Target, thioredoxin TrxC from Cellvibrionales: MAKLQTVCPACGTLNRLDAERITDRPTCGRCHALLAPGTPQDIDDASFTRMLQKDELPLLVDFWAEWCGPCKMFAPTYAKLAATRPDVRFLKVNTERAVETAANWQIRSIPTLMLFHRGKQLARQSGAMSEPQLTQWLQQALAEMPR

Starting design, an 86-residue minibinder: DMQSRVDEIKRLYREAERVAKEKGIDPKIIRRIKKLVREAEEAKNEFEEFLRRGGAGNFAKLAEIFNVFEYHYHQAKLNAEQVIAQ

A model of the two together, with the target as the first chain:
């Protein structure tokens, strides 16, 4: 059985589970929070670096800021998709707080979505998307992943 | 306007540079602010050039260039103000 390593969104503890069980509402072995809670997670520079290094789920990242009206209008669409995809880690990076991450990944406008897997950028899209556009874009990007 | 915003972040950059030297703050942060200021000014210049070449009716492209300007302006301002405020 293929194993999946993932970082608990509540306490940061590494968890290992059979990959197919990510949809079965698994809980963290240390803190007992849901490993796939179905909500986007706000993340800072240090936690994002750790996620890239340790979390084997695909990481979808919404880069945003408080001054960005379109970012805030997009957020409900992003959260709605997160509720349906326990097999993807939905992250939010506030570019005004996670300054190193925004610089390291060369963000030039917001909102910007980026998909990562095993430390590599797989896809990138600038601008807010409608719910059907986001769903289709993510499905296509995930289908192009090996394994 | 865009020029006054560029002038503002240039002033903030100079003050942030002065404070960072006085307090021994990591020069990487100052290099980042300098790059952000340059990117904002380049986006402003691109916006103005696009208009000069008759691009006023291309709202999507103008918005795209302006979004790049707005991102870099806000990032430059924030980073510089954080250094100044210590």
């Amino acid at each position: 059985m293929a194993k999946l390593q993932t970082v608990c969104p509540a306490c940061g503890t590494l968890n290992r589970l059979d990959a197919e069980r990510i949809t079965d509402r698994p809980t963290c072995g240390r803190c007992h929070a849901l490993l796939a809670p179905g909500t986007p997670q706000d993340i800072d520079d240090a936690s994002f670096t750790r996620m890239l290094q340790k979390d084997e789920l695909p990481l979808l990242v919404d880069f945003w800021a408080e001054w960005c009206g379109p970012c805030k209008m997009f957020a409900p669409t992003y959260a709605k998709l997160a509720a349906t995809r326990p097999d993807v880690r939905f992250l939010k990076v506030n570019t005004e707080r996670a300054v190193e991450t925004a610089a390291n990944w060369q963000i030039r406008s917001i909102p910007t979505l980026m998909l990562f897997h095993r430390g590599k950028q797989l896809a990138r899209q600038s601008g807010a998307m409608s719910e059907p556009q986001l769903t289709q874009w993510l499905q296509q990007a995930l289908a192009e992943m090996p394994r | 306007d865009m020029q006054s915003r560029v002038d503002e972040i240039k002033r903030l950059y100079r003050e942030a540079e002065r404070v960072a030297k006085e307090k021994g703050i990591d020069p990487k942060i100052i290099r980042r602010i300098k790059k952000l200021v340059r990117e904002a000014e380049e986006a402003k210049n691109e916006f103005e050039e696009f208009l000069r070449r008759g691009g006023a009716g291309n709202f999507a492209k103008l918005a795209e260039i302006f979004n790049v300007f707005e991102y870099h302006y806000h990032q430059a301002k924030l980073n510089a103000e954080q250094v100044i405020a210590q």

The site on the target comprised loop residues Trp67, Thr95, Glu96 and Ile107 through Ile110, with helical residues Pro70, Val99, Glu100, Ala103 and Asn104. The binder met it with its second and third helices. All structures and outcomes below were computed, with each design judged at its predicted interface, and none was measured. Each variant was made from, and compared with, the best design so far, called the incumbent. Swaps always refer to binder residues.

For predicted binding, Lys28 to Gly was inconsequential. Neither residue made steady contact with the target from this spot on the second helix, which probably explained why removing the side chain cost little. The starting design remained the incumbent.

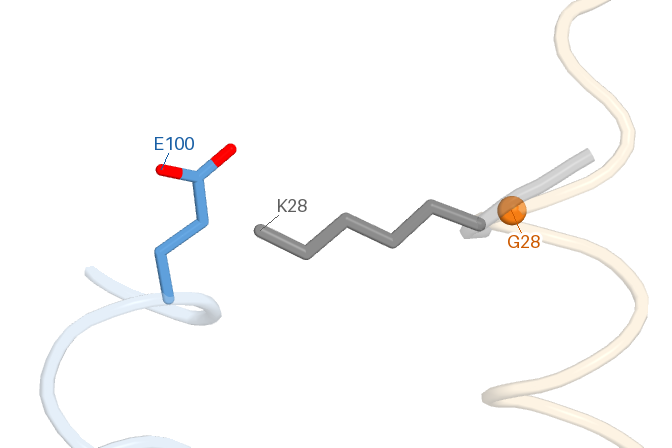
Lys28 to Gly near target Glu100, with the old side chain gray, the new one orange and target residues blue, as in every close-up. Each close-up shows one of several predicted models, with close polar atoms joined by dashes; a bond that most other predictions lack is treated as absent in the text.

The next variant combined Val68 to Ala, His74 to Lys and Gln75 to Met, and its predicted affinity was sharply lowered. In the incumbent's third helix, Val68 grazed target Arg108 and Ser109, His74 lay against target Trp67, and Gln75 hydrogen-bonded to the backbone of target Thr95. The variant could not be placed reliably. Lysine lacks a ring and methionine an amide, so either loss may have contributed.

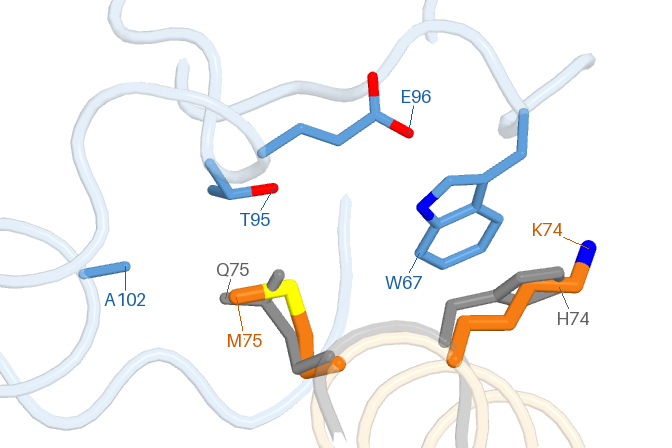
Gln75 to Met and His74 to Lys, with target Trp67, Thr95, Glu96 and Ala102.

Asn67 to Ser gave a better predicted binder. Both side chains, on the third helix, only brushed target Arg108 and Ser109, so the contacts did not explain the gain. Ser67 was carried forward in the new incumbent.

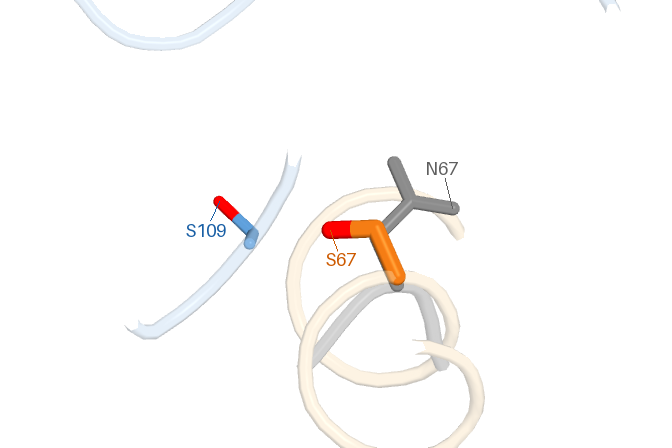
Asn67 to Ser beside target Ser109.

Modelled binding of the variant with Val68 to Ala and Leu78 to Met was impaired. Alanine kept valine's faint contact with target Arg108 and Ser109, and methionine, like leucine, rested on target Glu96. Less bulk at 68 or more flexibility at 78 may have been responsible. Neither swap was kept.

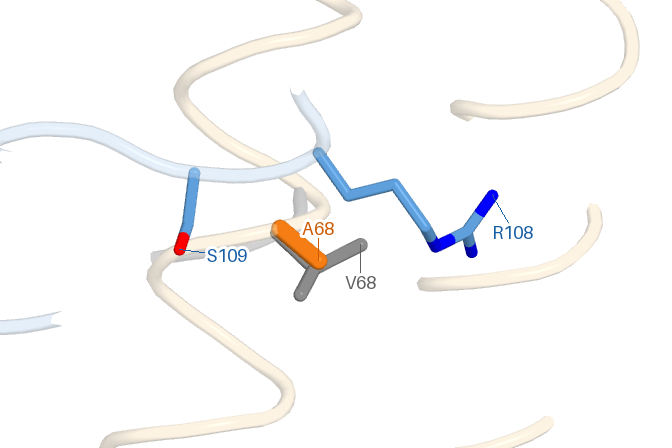
Val68 to Ala, with target Arg108 and Ser109.

With Tyr71 to Met, the binder's hold was predicted to loosen greatly. Tyrosine reached from the third helix to target Trp67, Thr95, Ile107, Arg108, Ser109 and Ile110. Methionine touched the same residues, but the salt bridge from binder Arg32 to target Glu100 disappeared, as did the hydrogen bond from binder Gln75. A broad, rigid ring may have seated the binder in a way that a flexible chain could not.

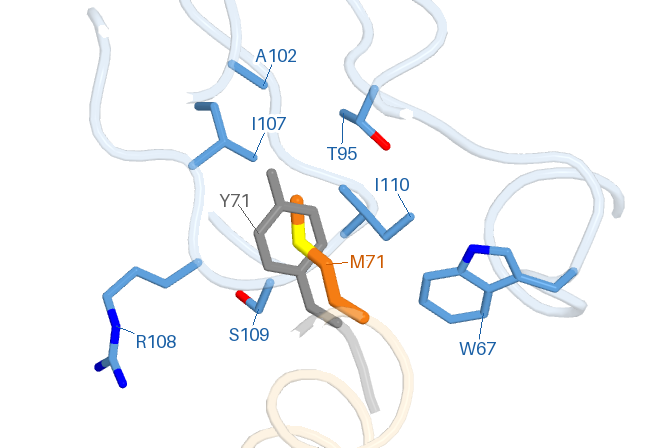
Tyr71 to Met among target Trp67, Thr95, Ala102 and Ile107 through Ile110.

For computed binding, Glu70 to Phe was harmful. Both residues lay against target Trp67, so the added ring found no new partner. This third-helix position may have suited a charged, water-compatible side chain better than a nonpolar one, although the contacts did not establish that.

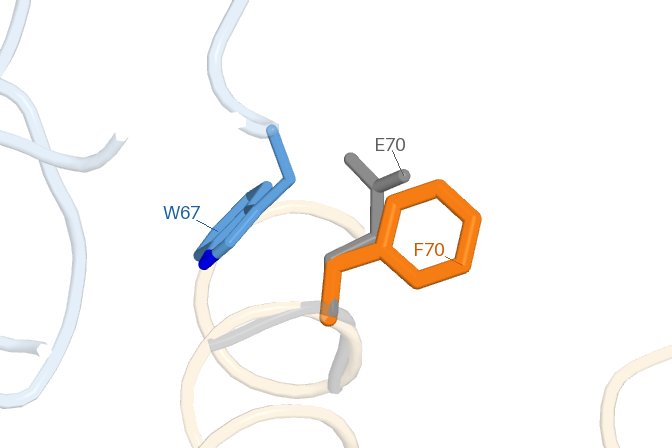
Glu70 to Phe against target Trp67.

Tyr71 to Phe together with Asn79 to Gln raised the predicted affinity. Phenylalanine kept all of tyrosine's partners, and glutamine, like asparagine, only skimmed target Val99. Shedding the hydroxyl may have suited the partly nonpolar surface formed by target Trp67, Ile107 and Ile110, but neither swap was tested alone. Both entered the incumbent, in which binder Arg32 and Glu39 now made only slight contact with the target.

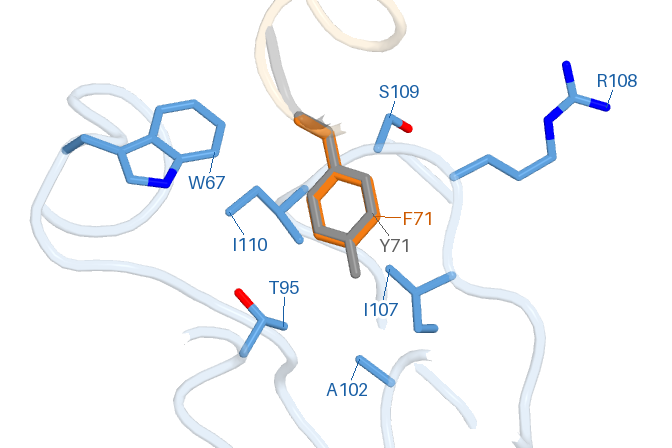
Tyr71 to Phe among target Trp67, Thr95, Ala102 and Ile107 through Ile110.

Glu39 to Tyr, Ser67 to Gly and His74 to Leu made a much worse predicted binder, with no dependable bound arrangement. The swaps removed an acid near target Arg108, put a helix-weakening glycine near target Ser109, and took away the ring lying on target Trp67. Any of these could have mattered, and the incumbent stood.

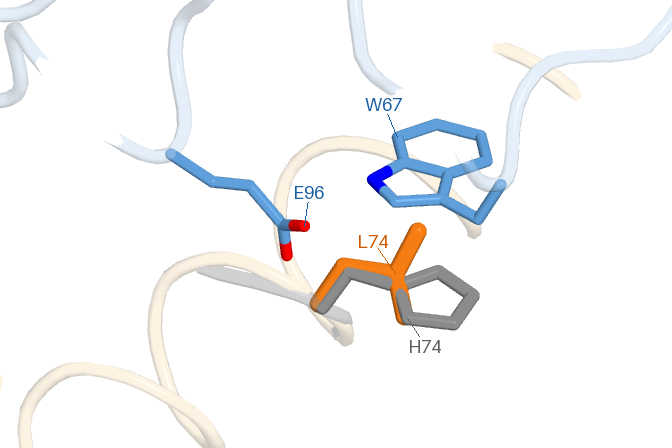
His74 to Leu, with target Trp67 and Glu96, the variant superimposed on the earlier design's pose.

In the model, the variant with Arg32 to Gly and Phe71 to Glu was severely impaired. Its position on the target was uncertain. Binder Arg32 had only grazed target Glu100 and Ala103, whereas Phe71 had been extensively engaged. Placing a carboxylate among the target's tryptophan and isoleucines was thus the likelier cause, though glycine could also have weakened the second helix.

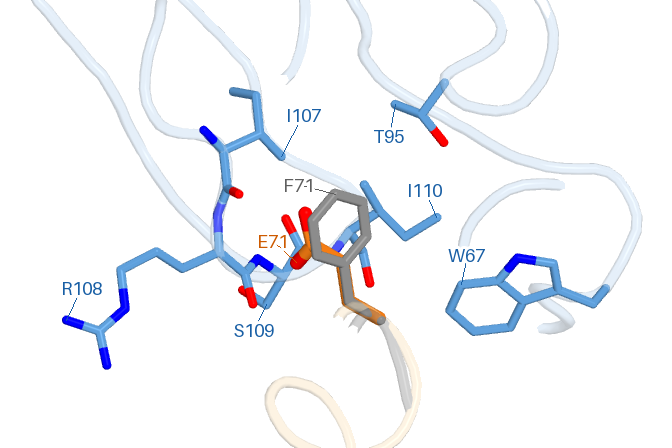
Phe71 to Glu, with target Trp67, Thr95 and Ile107 through Ile110, the variant laid onto the earlier design's pose.

When Glu70 to Met and Leu78 to Phe were present, the hold was expected to loosen. The new residues still met target Trp67 and Glu96, respectively, and binder Gln75 gained packing against target Thr95. That addition did not rescue the variant. The result agreed with the earlier cost of a nonpolar residue at binder position 70, but the ring at 78 could also have been responsible.

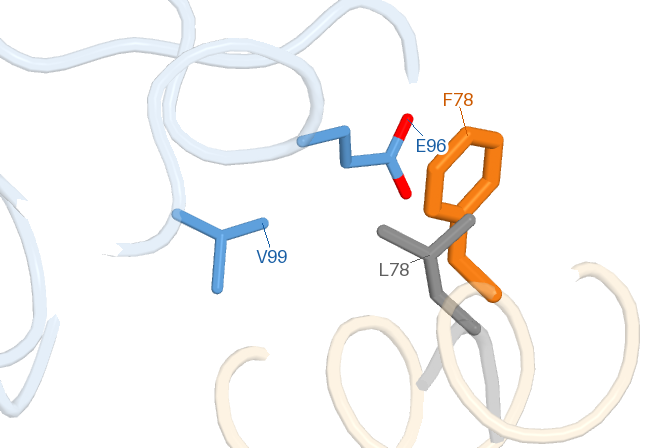
Leu78 to Phe, with target Glu96 and Val99.

For predicted binding, the combination of Arg32 to Tyr, Phe71 to Gln and His72 to Arg was very harmful. No convincing complex emerged. Glutamine put a polar amide where the ring had covered the target loops. Binder His72 had rested against target Arg108, where a second arginine may have been repelled, and tyrosine at 32 removed a positive charge near target Glu100.

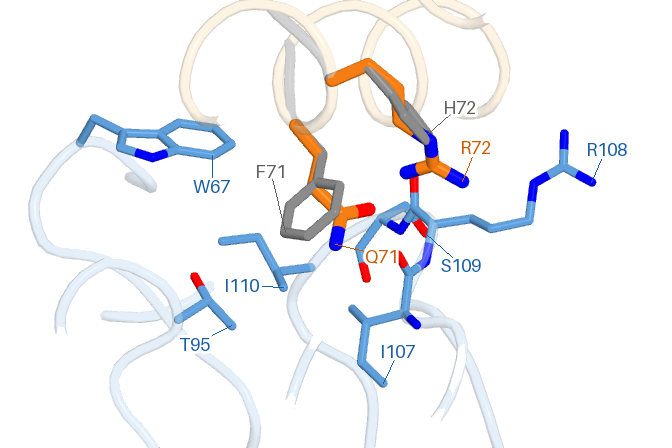
Phe71 to Gln and His72 to Arg, with target Trp67, Thr95 and Ile107 through Ile110, the variant overlaid on the earlier design's pose.

Another variant carried Glu70 to Val, Phe71 to Asn and Leu78 to Phe, and its computed affinity fell steeply. It too lacked a reliable placement. Asparagine was probably too short and polar to replace the ring, while the other swaps altered residues that had lain against target Trp67 and Glu96. Their separate effects could not be resolved.

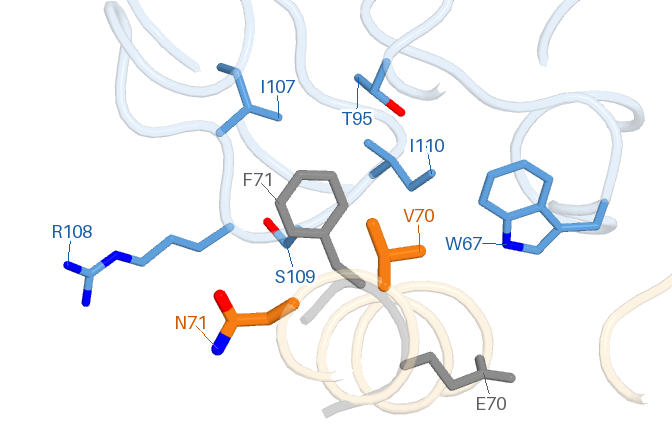
Phe71 to Asn and Glu70 to Val, with target Trp67, Thr95 and Ile107 through Ile110.

Val68 to Leu, Phe71 to Val and Leu78 to Asn yielded a far worse predicted binder. The model found no secure way to dock it. Valine kept position 71 nonpolar, but presumably could not span the surface from target Trp67 to Ile110. Added bulk near target Arg108 and the loss of leucine against target Glu96 may also have contributed.

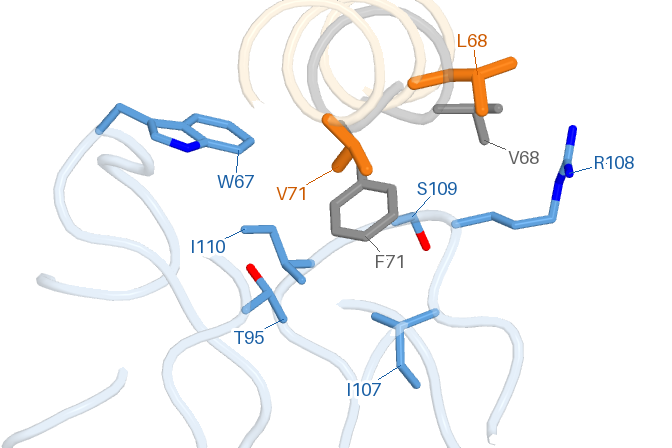
Phe71 to Val and Val68 to Leu, with target Trp67, Thr95 and Ile107 through Ile110.

Modelled binding was heavily impaired in the variant with Glu39 to Ala, Ser67 to Pro and Phe71 to His. Its bound geometry was unresolved. Histidine offered a smaller, more polar ring than phenylalanine, and alanine removed the acid near target Arg108. Proline could also have distorted the third helix, so this was not a clean test of histidine.

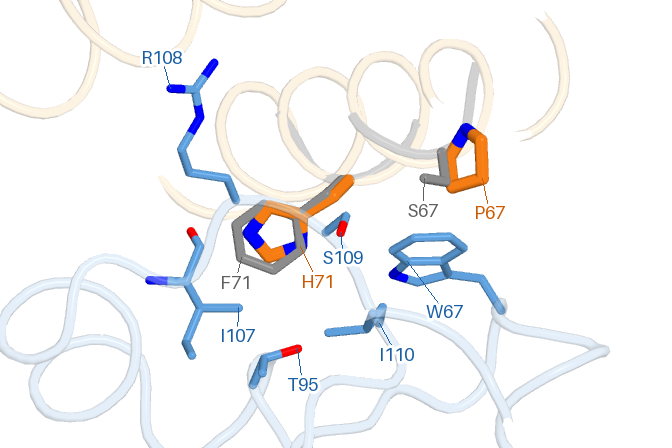
Phe71 to His and Ser67 to Pro, with target Trp67, Thr95 and Ile107 through Ile110, the variant placed on the earlier design's pose.

With Arg32 to Leu and Val68 to Gln, the hold was predicted to weaken. Leucine brushed target Val99 and Ala103, where arginine had brushed Glu100 and Ala103. Glutamine kept valine's marginal contact with target Arg108 and Ser109. Losing the positive charge near target Glu100 was a plausible but unisolated cause, and the incumbent was retained.

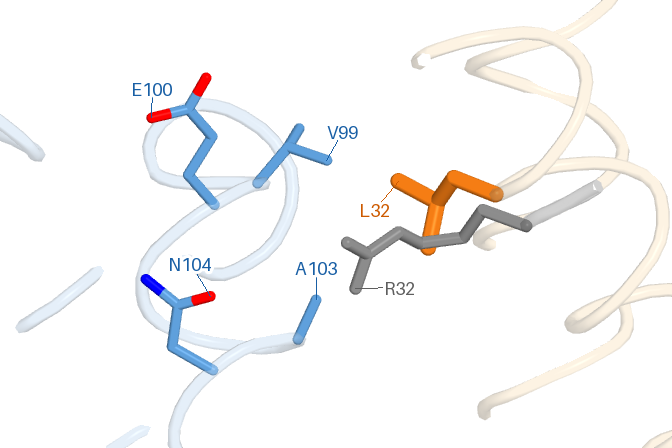
Arg32 to Leu, with target Val99, Glu100, Ala103 and Asn104.

For predicted binding, the combination of Lys28 to Tyr, Leu36 to Tyr and Ser67 to Ile was beneficial. Neither second-helix position had made steady contact before, but binder Tyr28 now grazed target Glu100, Ala103 and Asn104, and Tyr36 grazed Ala103. Isoleucine packed against target Pro70, a nonpolar pairing that replaced serine's faint contacts, while binder Phe71 lost its packing with target Ser109. The wider footprint may have explained the gain, though no single swap could be credited. All three were carried forward.

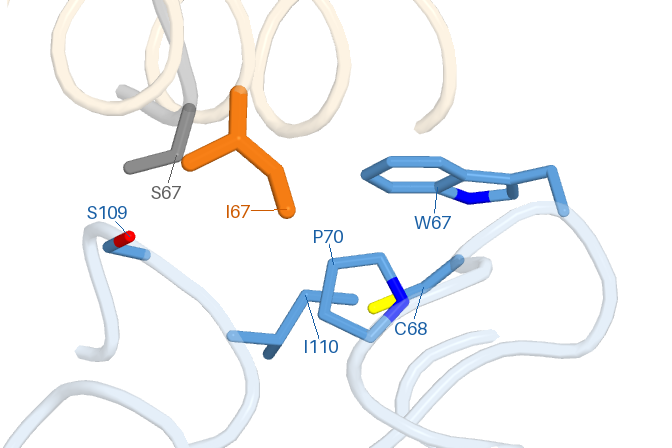
Ser67 to Ile, with target Trp67, Cys68, Pro70, Ser109 and Ile110.

This variant was the best overall. It carried Tyr28, Tyr36, Ile67, Phe71 and Gln79, had a confidently modelled interface, and was predicted to bind far better than the starting design.

Final design: DMQSRVDEIKRLYREAERVAKEKGIDPYIIRRIKKYVREAEEAKNEFEEFLRRGGAGNFAKLAEIFIVFEFHYHQAKLQAEQVIAQ

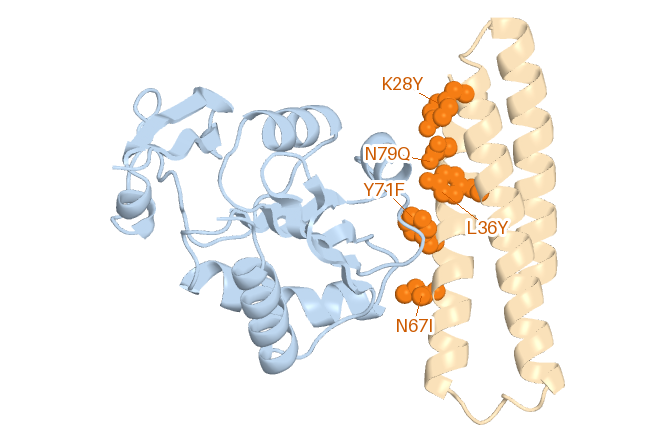
The final complex, with the target pale blue, the binder pale orange and side chains that differ from the start as orange spheres.

Taken together, the predictions favored a large, six-membered aromatic ring at binder position 71, lying against target Trp67, Thr95, Ile107, Arg108 and Ile110. Phenylalanine or tyrosine served, whereas methionine alone was very costly. Polar or smaller replacements also fared badly, though always alongside other swaps.

Around that ring, the favored design kept binder Glu70 and His74 against target Trp67, His72 against target Arg108, and Leu78 against target Glu96. The amide of binder Gln75 bonded to the backbone of target Thr95. Complementary charges on the second helix formed salt bridges, from binder Arg32 to target Glu100 and from binder Glu39 to target Arg108. Support for most of these came from the modelled structure and from combined swaps.

The predicted gains involved Phe71 with Gln79 and changes at the rim, where nonpolar binder Ile67 met target Pro70 and the tyrosines at 28 and 36 approached target Ala103. The predictions argued against losing the ring at 71 or making position 70 nonpolar and, less directly, against replacing Val68 or Leu78, removing the paired charges, or putting glycine or proline at binder position 67.